The target is 2-amino-4-hydroxy-6-hydroxymethyldihydropteridine pyrophosphokinase from Elusimicrobiota.

Target sequence: MSRAVIALGSNIAPAKEHIDRAIKALSAAGTVKEVAPYIISKPEGYSHQEDFINTVLILSTPFQPMPLLKKLKALEKELGRKPTFTNGPRVIDLDILFYDDLVLFEDDPQYHLFLPHPRLHEREFVLKPLSYLLPDYVHPKLGKPIYRLYRELMKKKGAPTCRIL

Starting minibinder: MSADEKIEEFLLKLAKRFRERAKPDEYLRIYLIQSGDSVRLVIYKTNKENYNPKDQPAKIFDVKISELDDSLIEKIVELLSQ

Predicted starting complex, target first:
């Protein structure tokens, strides 16, 4: 069994219900161990989108990284992810933030996978719930604990755009 | 462009070139060990969906980040095709 950290997001009403349903569906990919507080965040790049609700969780999984990614993509489809314009409305997004302490890239015919997620430390809506879930976890590539990455991001941004739901 | 962005761009280009020549059931796993302006690429090619990379020998490249270019991609793809 491996420890994966999964990010979840939705901006389609009712967004919290979509996330609740997705967490339940994650039983197909492993055992959900702990779920962070839900976050309300403002959308980036697309001015017509509603606010996102985001969270992160710990999943104990028997799947290797790429099989796990494929499982998550299948769950997104089952839960109603529809083809839209880039950055358009989505029912649910599922991402792998960490898989154990791996620092790797995987490629197969369908997907590319970077571990750790290459942008997580730039995203308030990821770092905020992560700082509740795993504040002292040392990022295996960046060599800093999550609470430091969050503090550093917020110094750069100034004003928060996320709050606990 | 940051070092992380150069590595990511390189890996995506490498994957594209590999996929052009690879069998449909072949996967790449590349472990990354970065130190300053250098990176070690530990590259596994496998054809198992739920694989353990230790089932096959790795190809190892120790390079400067500035050396992550199309020439290196072609060298890697040729070695993976053997």
């Amino acid at each position: 069994m491996s420890r994966a950290v999964i990010a979840l997001g939705s901006n389609i009403a009712p967004a919290k219900e979509h996330i609740d349903r997705a967490i339940k569906a994650l039983s197909a990919a492993g055992t959900v161990k702990e779920v962070a507080p839900y976050i309300i965040s403002k959308p980036e790049g697309y001015s017509h989108q509603e606010d996102f609700i985001n969270t992160v969780l710990i999943l104990s999984t028997p799947f290797q990284p790429m099989p796990l990614l494929k499982k998550l993509k299948a769950l997104e489809k089952e839960l109603g992810r529809k083809p839209t314009f880039t950055n358009g409305p989505r029912v649910i997004d599922l991402d792998i933030l960490f898989y154990d302490d791996l620092v790797l890239f995987e490629d197969d015919p369908q997907y590319h996978l970077f571990l750790p997620h290459p942008r997580l430390h730039e995203r308030e809506f990821v770092l905020k719930p992560l700082s509740y879930l795993l504040p002292d976890y040392v990022h295996p590539k960046l060599g800093k604990p999550i609470y430091r990455l969050y503090r550093e991001l917020m110094k750069k941004k100034g004003a928060p755009t996320c709050r606990i739901l | 462009m940051s070092a992380d962005e150069k590595i990511e761009e390189f890996l995506l280009k490498l994957a594209k070139r590999f996929r052009e020549r690879a069998k449909p059931d072949e996967y790449l796993r590349i472990y990354l060990i970065q130190s300053g302006d250098s990176v070690r690429l530990v590259i596994y090619k496998t054809n198992k969906e739920n694989y353990n990379p230790k089932d096959q020998p790795a190809k190892i490249f120790d390079v400067k980040i500035s050396e992550l270019d199309d020439s290196l991609i072609e060298k890697i793809v040729e070695l993976l095709s053997q």

Every structure and binding outcome here came from computation, and nothing was measured.

The first design made the binder mutations P24D, Y27M and N52D. Y27, on the first strand, lay against the target's D108, while in the loops P24 grazed the target's P109 and N52 had no lasting partner. With these mutations, the target was predicted to be held more tightly, and the design became the reference. M27 and D24 kept their predecessors' contacts, D52 still had no partner, and binder Y51 settled against the target's E106. Such modest shifts did not reveal which mutation helped.

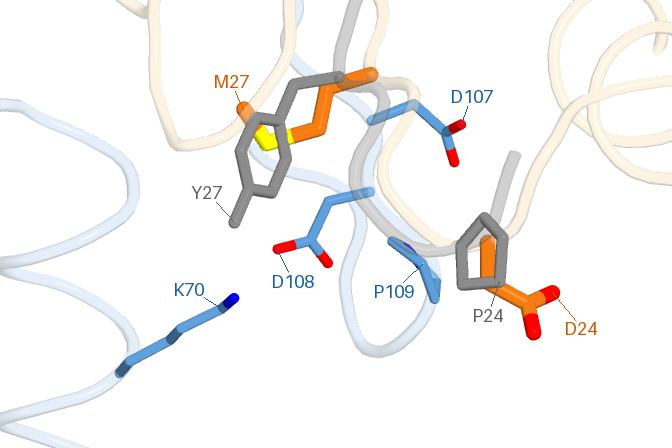
Y27M and P24D near the target's D107, D108 and P109, with old side chains gray, new ones orange and target residues blue. These views use one predicted model apiece and draw its polar contacts as dashes; the discussion ignores those that don't recur across predictions.

Next came the loop mutations K48V and Y51P. K48 had no regular contact, whereas Y51 covered the target's Q64 through P67 and E106, hydrogen bonding to E106 and the M66 backbone. The pair seemed to help predicted binding, so it was carried forward as the new reference. P51 touched only the target's P67, V48 brushed D108 and P109, and binder M27 reached E106. Proline may have stiffened the loop enough to offset the lost hydrogen bonds, though V48 could also have contributed.

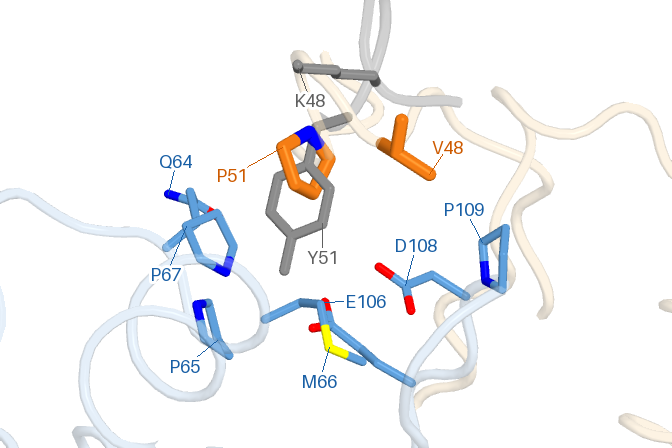
Y51P and K48V with the target's Q64 through P67, E106, D108 and P109.

The following design combined A15K, D24F and L32Y. A15, on the first helix, sat against the target's F105 and D107, and D24 skimmed P109. L32 touched the target's V103 and shared a backbone hydrogen bond with it. These mutations greatly weakened the modelled interaction. K15 added a salt bridge to the target's D107 and contact with H112, and F24 still skimmed P109. Y32 spread to L104 and K141 but lost the backbone bond. The larger side chains may have crowded the interface and loosened the pairing between binder and target strands.

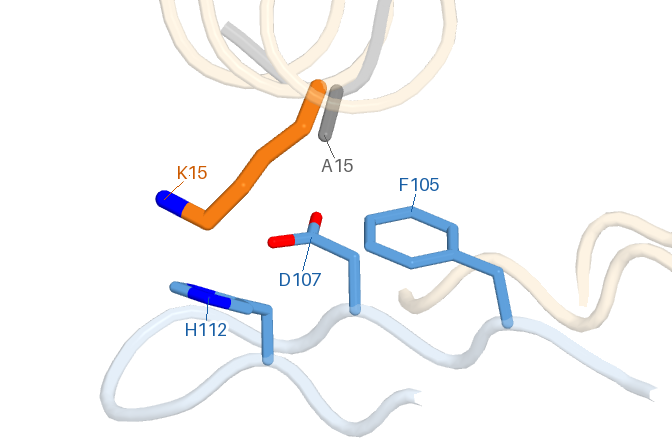
A15K beside the target's F105, D107 and H112.

E5R and L11P both fell in the first helix, where E5 had no consistent partner and L11 rested on the target's F105 and F114. This variant was predicted to be a far worse binder than the reference. R5 found no partner, and P11 retained only F105. Also gone were binder D4's salt bridge to the target's K141, E8's contact with F114 and L32's backbone bond to V103. Proline lacks the amide hydrogen that a helix needs, so a distorted helix could explain such scattered losses.

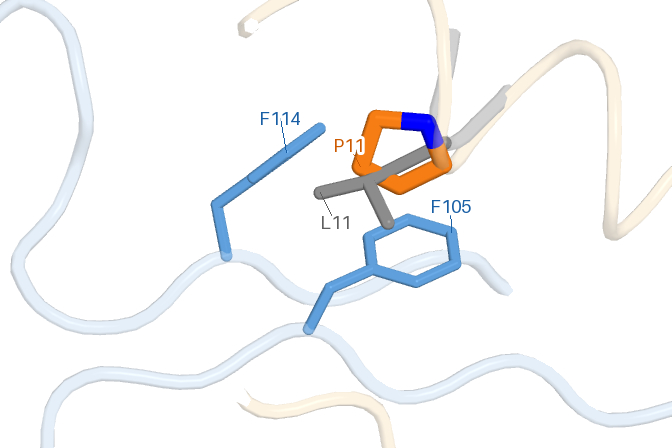
L11P with the target's F105 and F114.

Another design introduced D4K, L12P and E26D. D4 formed a salt bridge with the target's K141, L12 leaned on H112 and F114, and E26 lightly touched P109. Computed binding worsened sharply. K4 hydrogen bonded to the target's P118 backbone but sat near the like-charged R119. P12 lost H112, D26 grazed D108 and P109, and binder L32 again lost its backbone bond. Charge repulsion and a proline within the helix were both plausible causes.

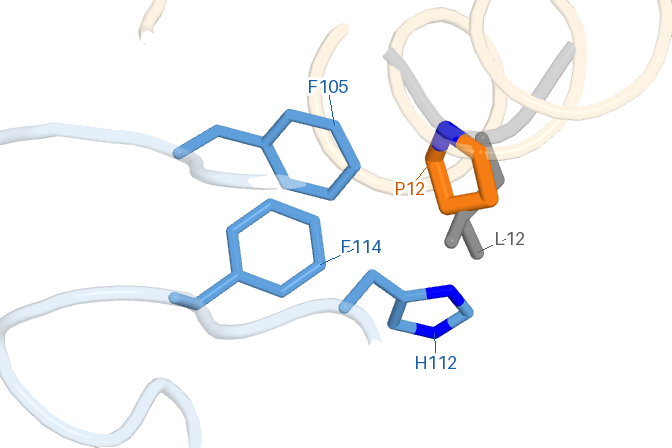
L12P near the target's F105, H112 and F114.

A15W was then paired with L28R. A15 faced the target's F105 and D107, and L28, on the first strand, made a backbone hydrogen bond with D107. The model had the target held much more weakly. W15 extended to the target's Y111 and H112, while R28 kept the backbone bond and added contact with D107. More contact did not mean a better fit. As with lysine, position 15 may have lacked room, although arginine could also have disturbed the binder's packing around position 28.

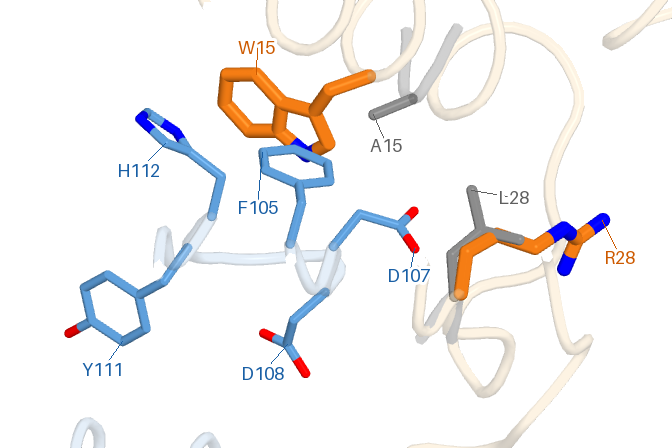
A15W and L28R among the target's F105, D107, Y111 and H112.

E8A and R19K altered charged residues of the first helix. E8 touched the target's F114 and formed a salt bridge with R119, while R19 paired with D107 and lay along D108 and P109. The combination looked neutral for predicted binding, and the reference stayed. A8 kept F114 without the salt bridge, suggesting that this bridge was dispensable. K19 preserved the charge pair with D107 and hydrogen bonded to the D108 backbone, so lysine apparently could stand in for arginine.

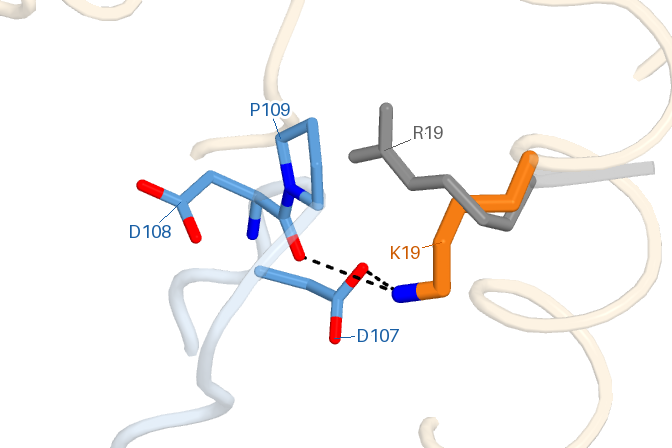
R19K beside the target's D107, D108 and P109.

The next design carried E8F and Q34D. E8 contacted the target's F114 and R119, and Q34, on the first strand, just reached K141. These mutations left the modelled interaction about where it was and were not retained. F8 lay against the target's F114 and P118, and D34 formed a salt bridge with K141. The gains may have balanced the lost bridge to R119, or these contacts may simply have mattered little.

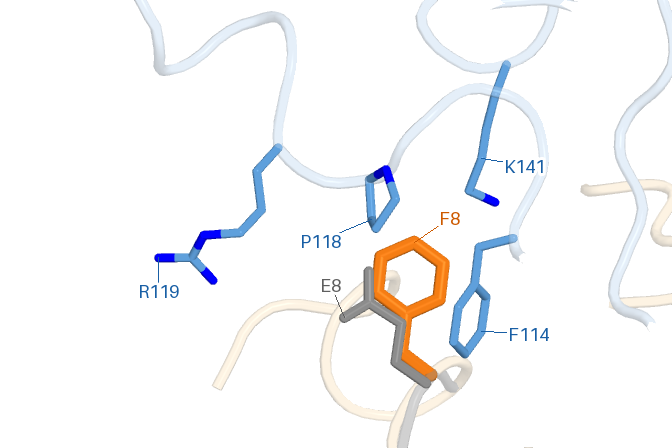
E8F with the target's F114, P118, R119 and K141.

D24P restored the starting proline, alongside R29K. D24 grazed the target's P109, while R29, on the first strand, hydrogen bonded to Q64, touched L104 and formed a salt bridge with E106. The variant was computed to be about as good a binder as the reference, which remained in place. P24 still grazed P109. K29 kept only the E106 interaction, and binder L32 picked up L104. The charge pair was perhaps the most useful part of arginine's role.

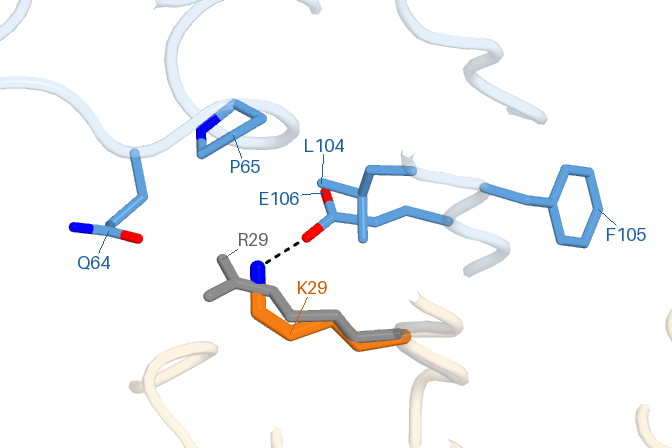
R29K near the target's Q64, L104 and E106.

E8Q and D24N replaced acids with amides, at positions that contacted the target's F114 and R119, and faintly P109, respectively. Predicted binding held, and the reference was unchanged. Q8 touched the target's F114 and P118 with no salt bridge, and N24 skimmed P109 as before. Neither position appeared to need a negative charge.

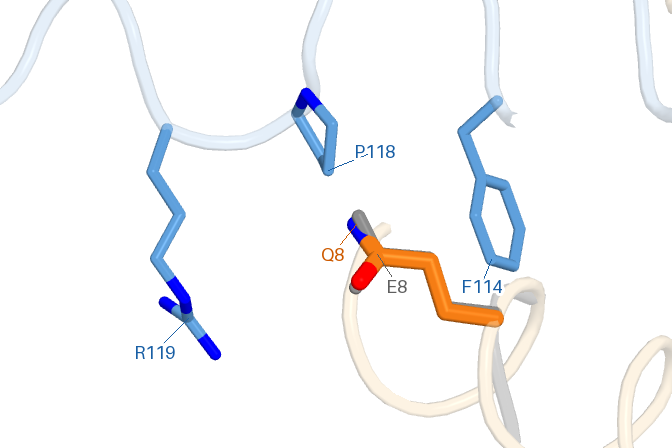
E8Q beside the target's F114, P118 and R119.

L32V came with P51Y, a return to the starting tyrosine. L32 met the target's V103 through both contact and a backbone bond, and P51 rested against P67. With this pair, the target was expected to be held more weakly. V32 only brushed V103, without the backbone bond. Y51 touched the target's Q64, M66 and P67 but did not recover its earlier hydrogen bonds. Looser strand pairing, a more flexible loop, or both could have been responsible.

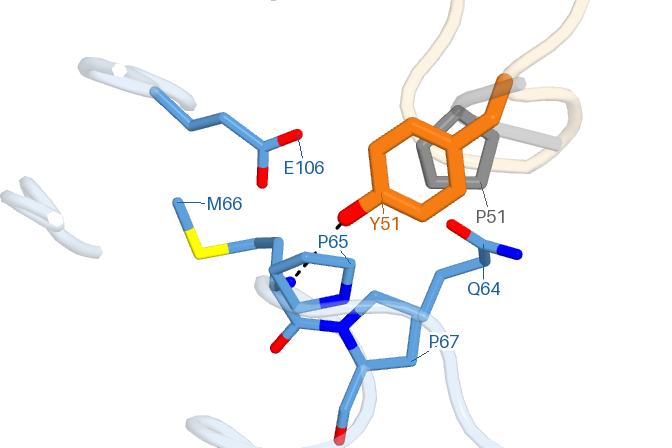
P51Y with the target's Q64 through P67 and E106.

I30Q and D52A followed. I30, on the first strand, lay against the target's F105 and shared a backbone hydrogen bond with it, while D52 had a marginal contact with Q64. The pair seemed to hurt predicted binding badly. Q30 kept both interactions and A52 had no partner, so the contacts alone did not explain the drop. Burying a polar amide beside phenylalanine may have been costly, though an effect of A52 on the loop could not be excluded.

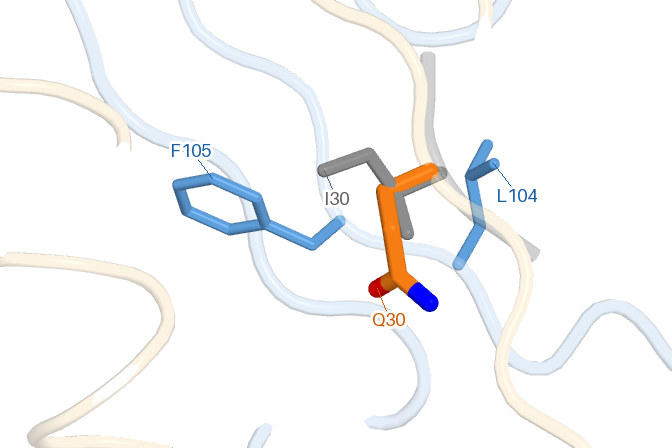
I30Q next to the target's L104 and F105.

E8R was combined with R29G. E8 contacted the target's F114 and R119, and R29 engaged Q64, L104 and E106. These mutations weakened the computed interaction. R8 touched the target's F114 and P118, G29 only skimmed F105 and E106, and binder Y44 gained a hydrogen bond to E106. Since position 8 had accepted varied residues, glycine was the likelier cause, as it removed a salt bridge and tends to destabilize strands. A positive charge at position 8, however, was never tested alone.

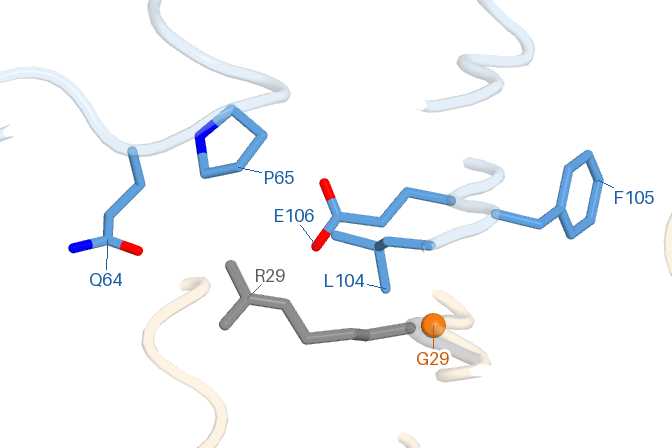
R29G near the target's Q64, L104, F105 and E106.

L11I and L28F kept both positions hydrophobic. L11 touched the target's F105 and F114, and L28 bonded to the D107 backbone. The variant was modelled as a worse binder than the reference. I11 kept its partners, and F28 retained the bond while pressing on F105 and D107. Neighbouring binder residues rearranged, with I30 losing its side-chain contact with F105, R19 losing D108 and M27 losing E106. The new ring may have displaced better contacts, though isoleucine also suits helices less well than leucine.

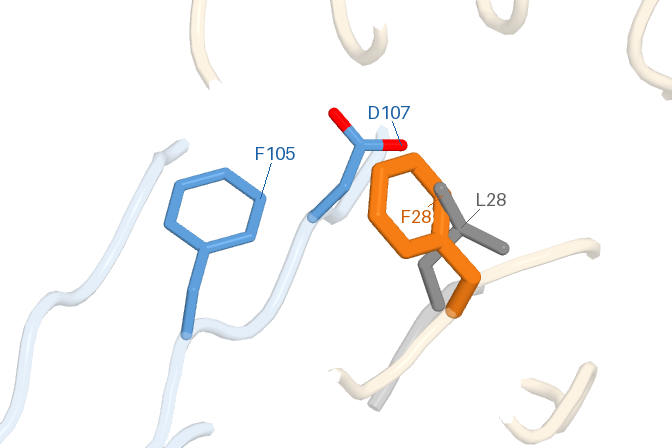
L28F beside the target's F105 and D107.

F18L and R19Q changed adjacent residues of the first helix. F18 grazed the target's D107, while R19 formed a salt bridge with it and touched D108 and P109. Predicted binding worsened greatly. Q19 kept R19's partners but offered D107 only a hydrogen bond, and L18 made no lasting contact. Binder R29 also lost the target's Q64, and P51 lost P67. Given that lysine was tolerated at position 19, the missing positive charge was a likely cause, although F18 may have supported the binder's fold.

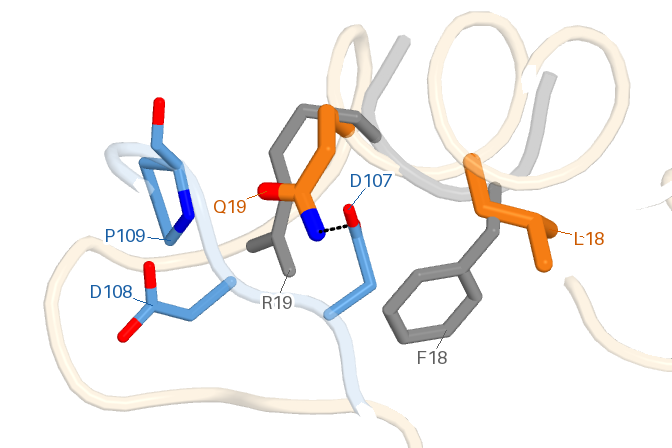
R19Q and F18L near the target's D107, D108 and P109.

The best design overall was the second, carrying P24D, Y27M, K48V, Y51P and N52D. It was predicted to bind far better than the starting minibinder, with a confidently modelled interface.

Final sequence: MSADEKIEEFLLKLAKRFRERAKDDEMLRIYLIQSGDSVRLVIYKTNVENPDPKDQPAKIFDVKISELDDSLIEKIVELLSQ

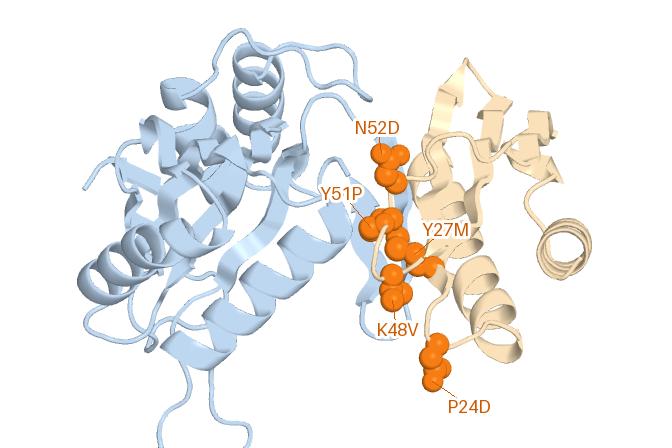
The final complex, with the target pale blue, the binder pale orange and the side chains that differ from the start as orange spheres.

The predictions favored a binder that paired with the target's strand, through backbone bonds from binder L28, I30 and L32 to D107, F105 and V103, with leucine or isoleucine at these positions. They also favored an unbroken helix laying L11, L12 and a small A15 over the target's F105, H112 and F114. Positive side chains at binder positions 19 and 29, either arginine or lysine, suited the target's D107 and E106, and D4 complemented K141. M27 and P51 belonged to the improved designs, while positions 8 and 24 tolerated several substitutions.

Because mutations always came in groups, the cautions remained inferences. The predictions argued against proline at binder positions 11 or 12, bulk at 15 or 28, a polar residue at 30, loss of the positive charge at 19 or 29, and changes that broke the backbone bond at 32.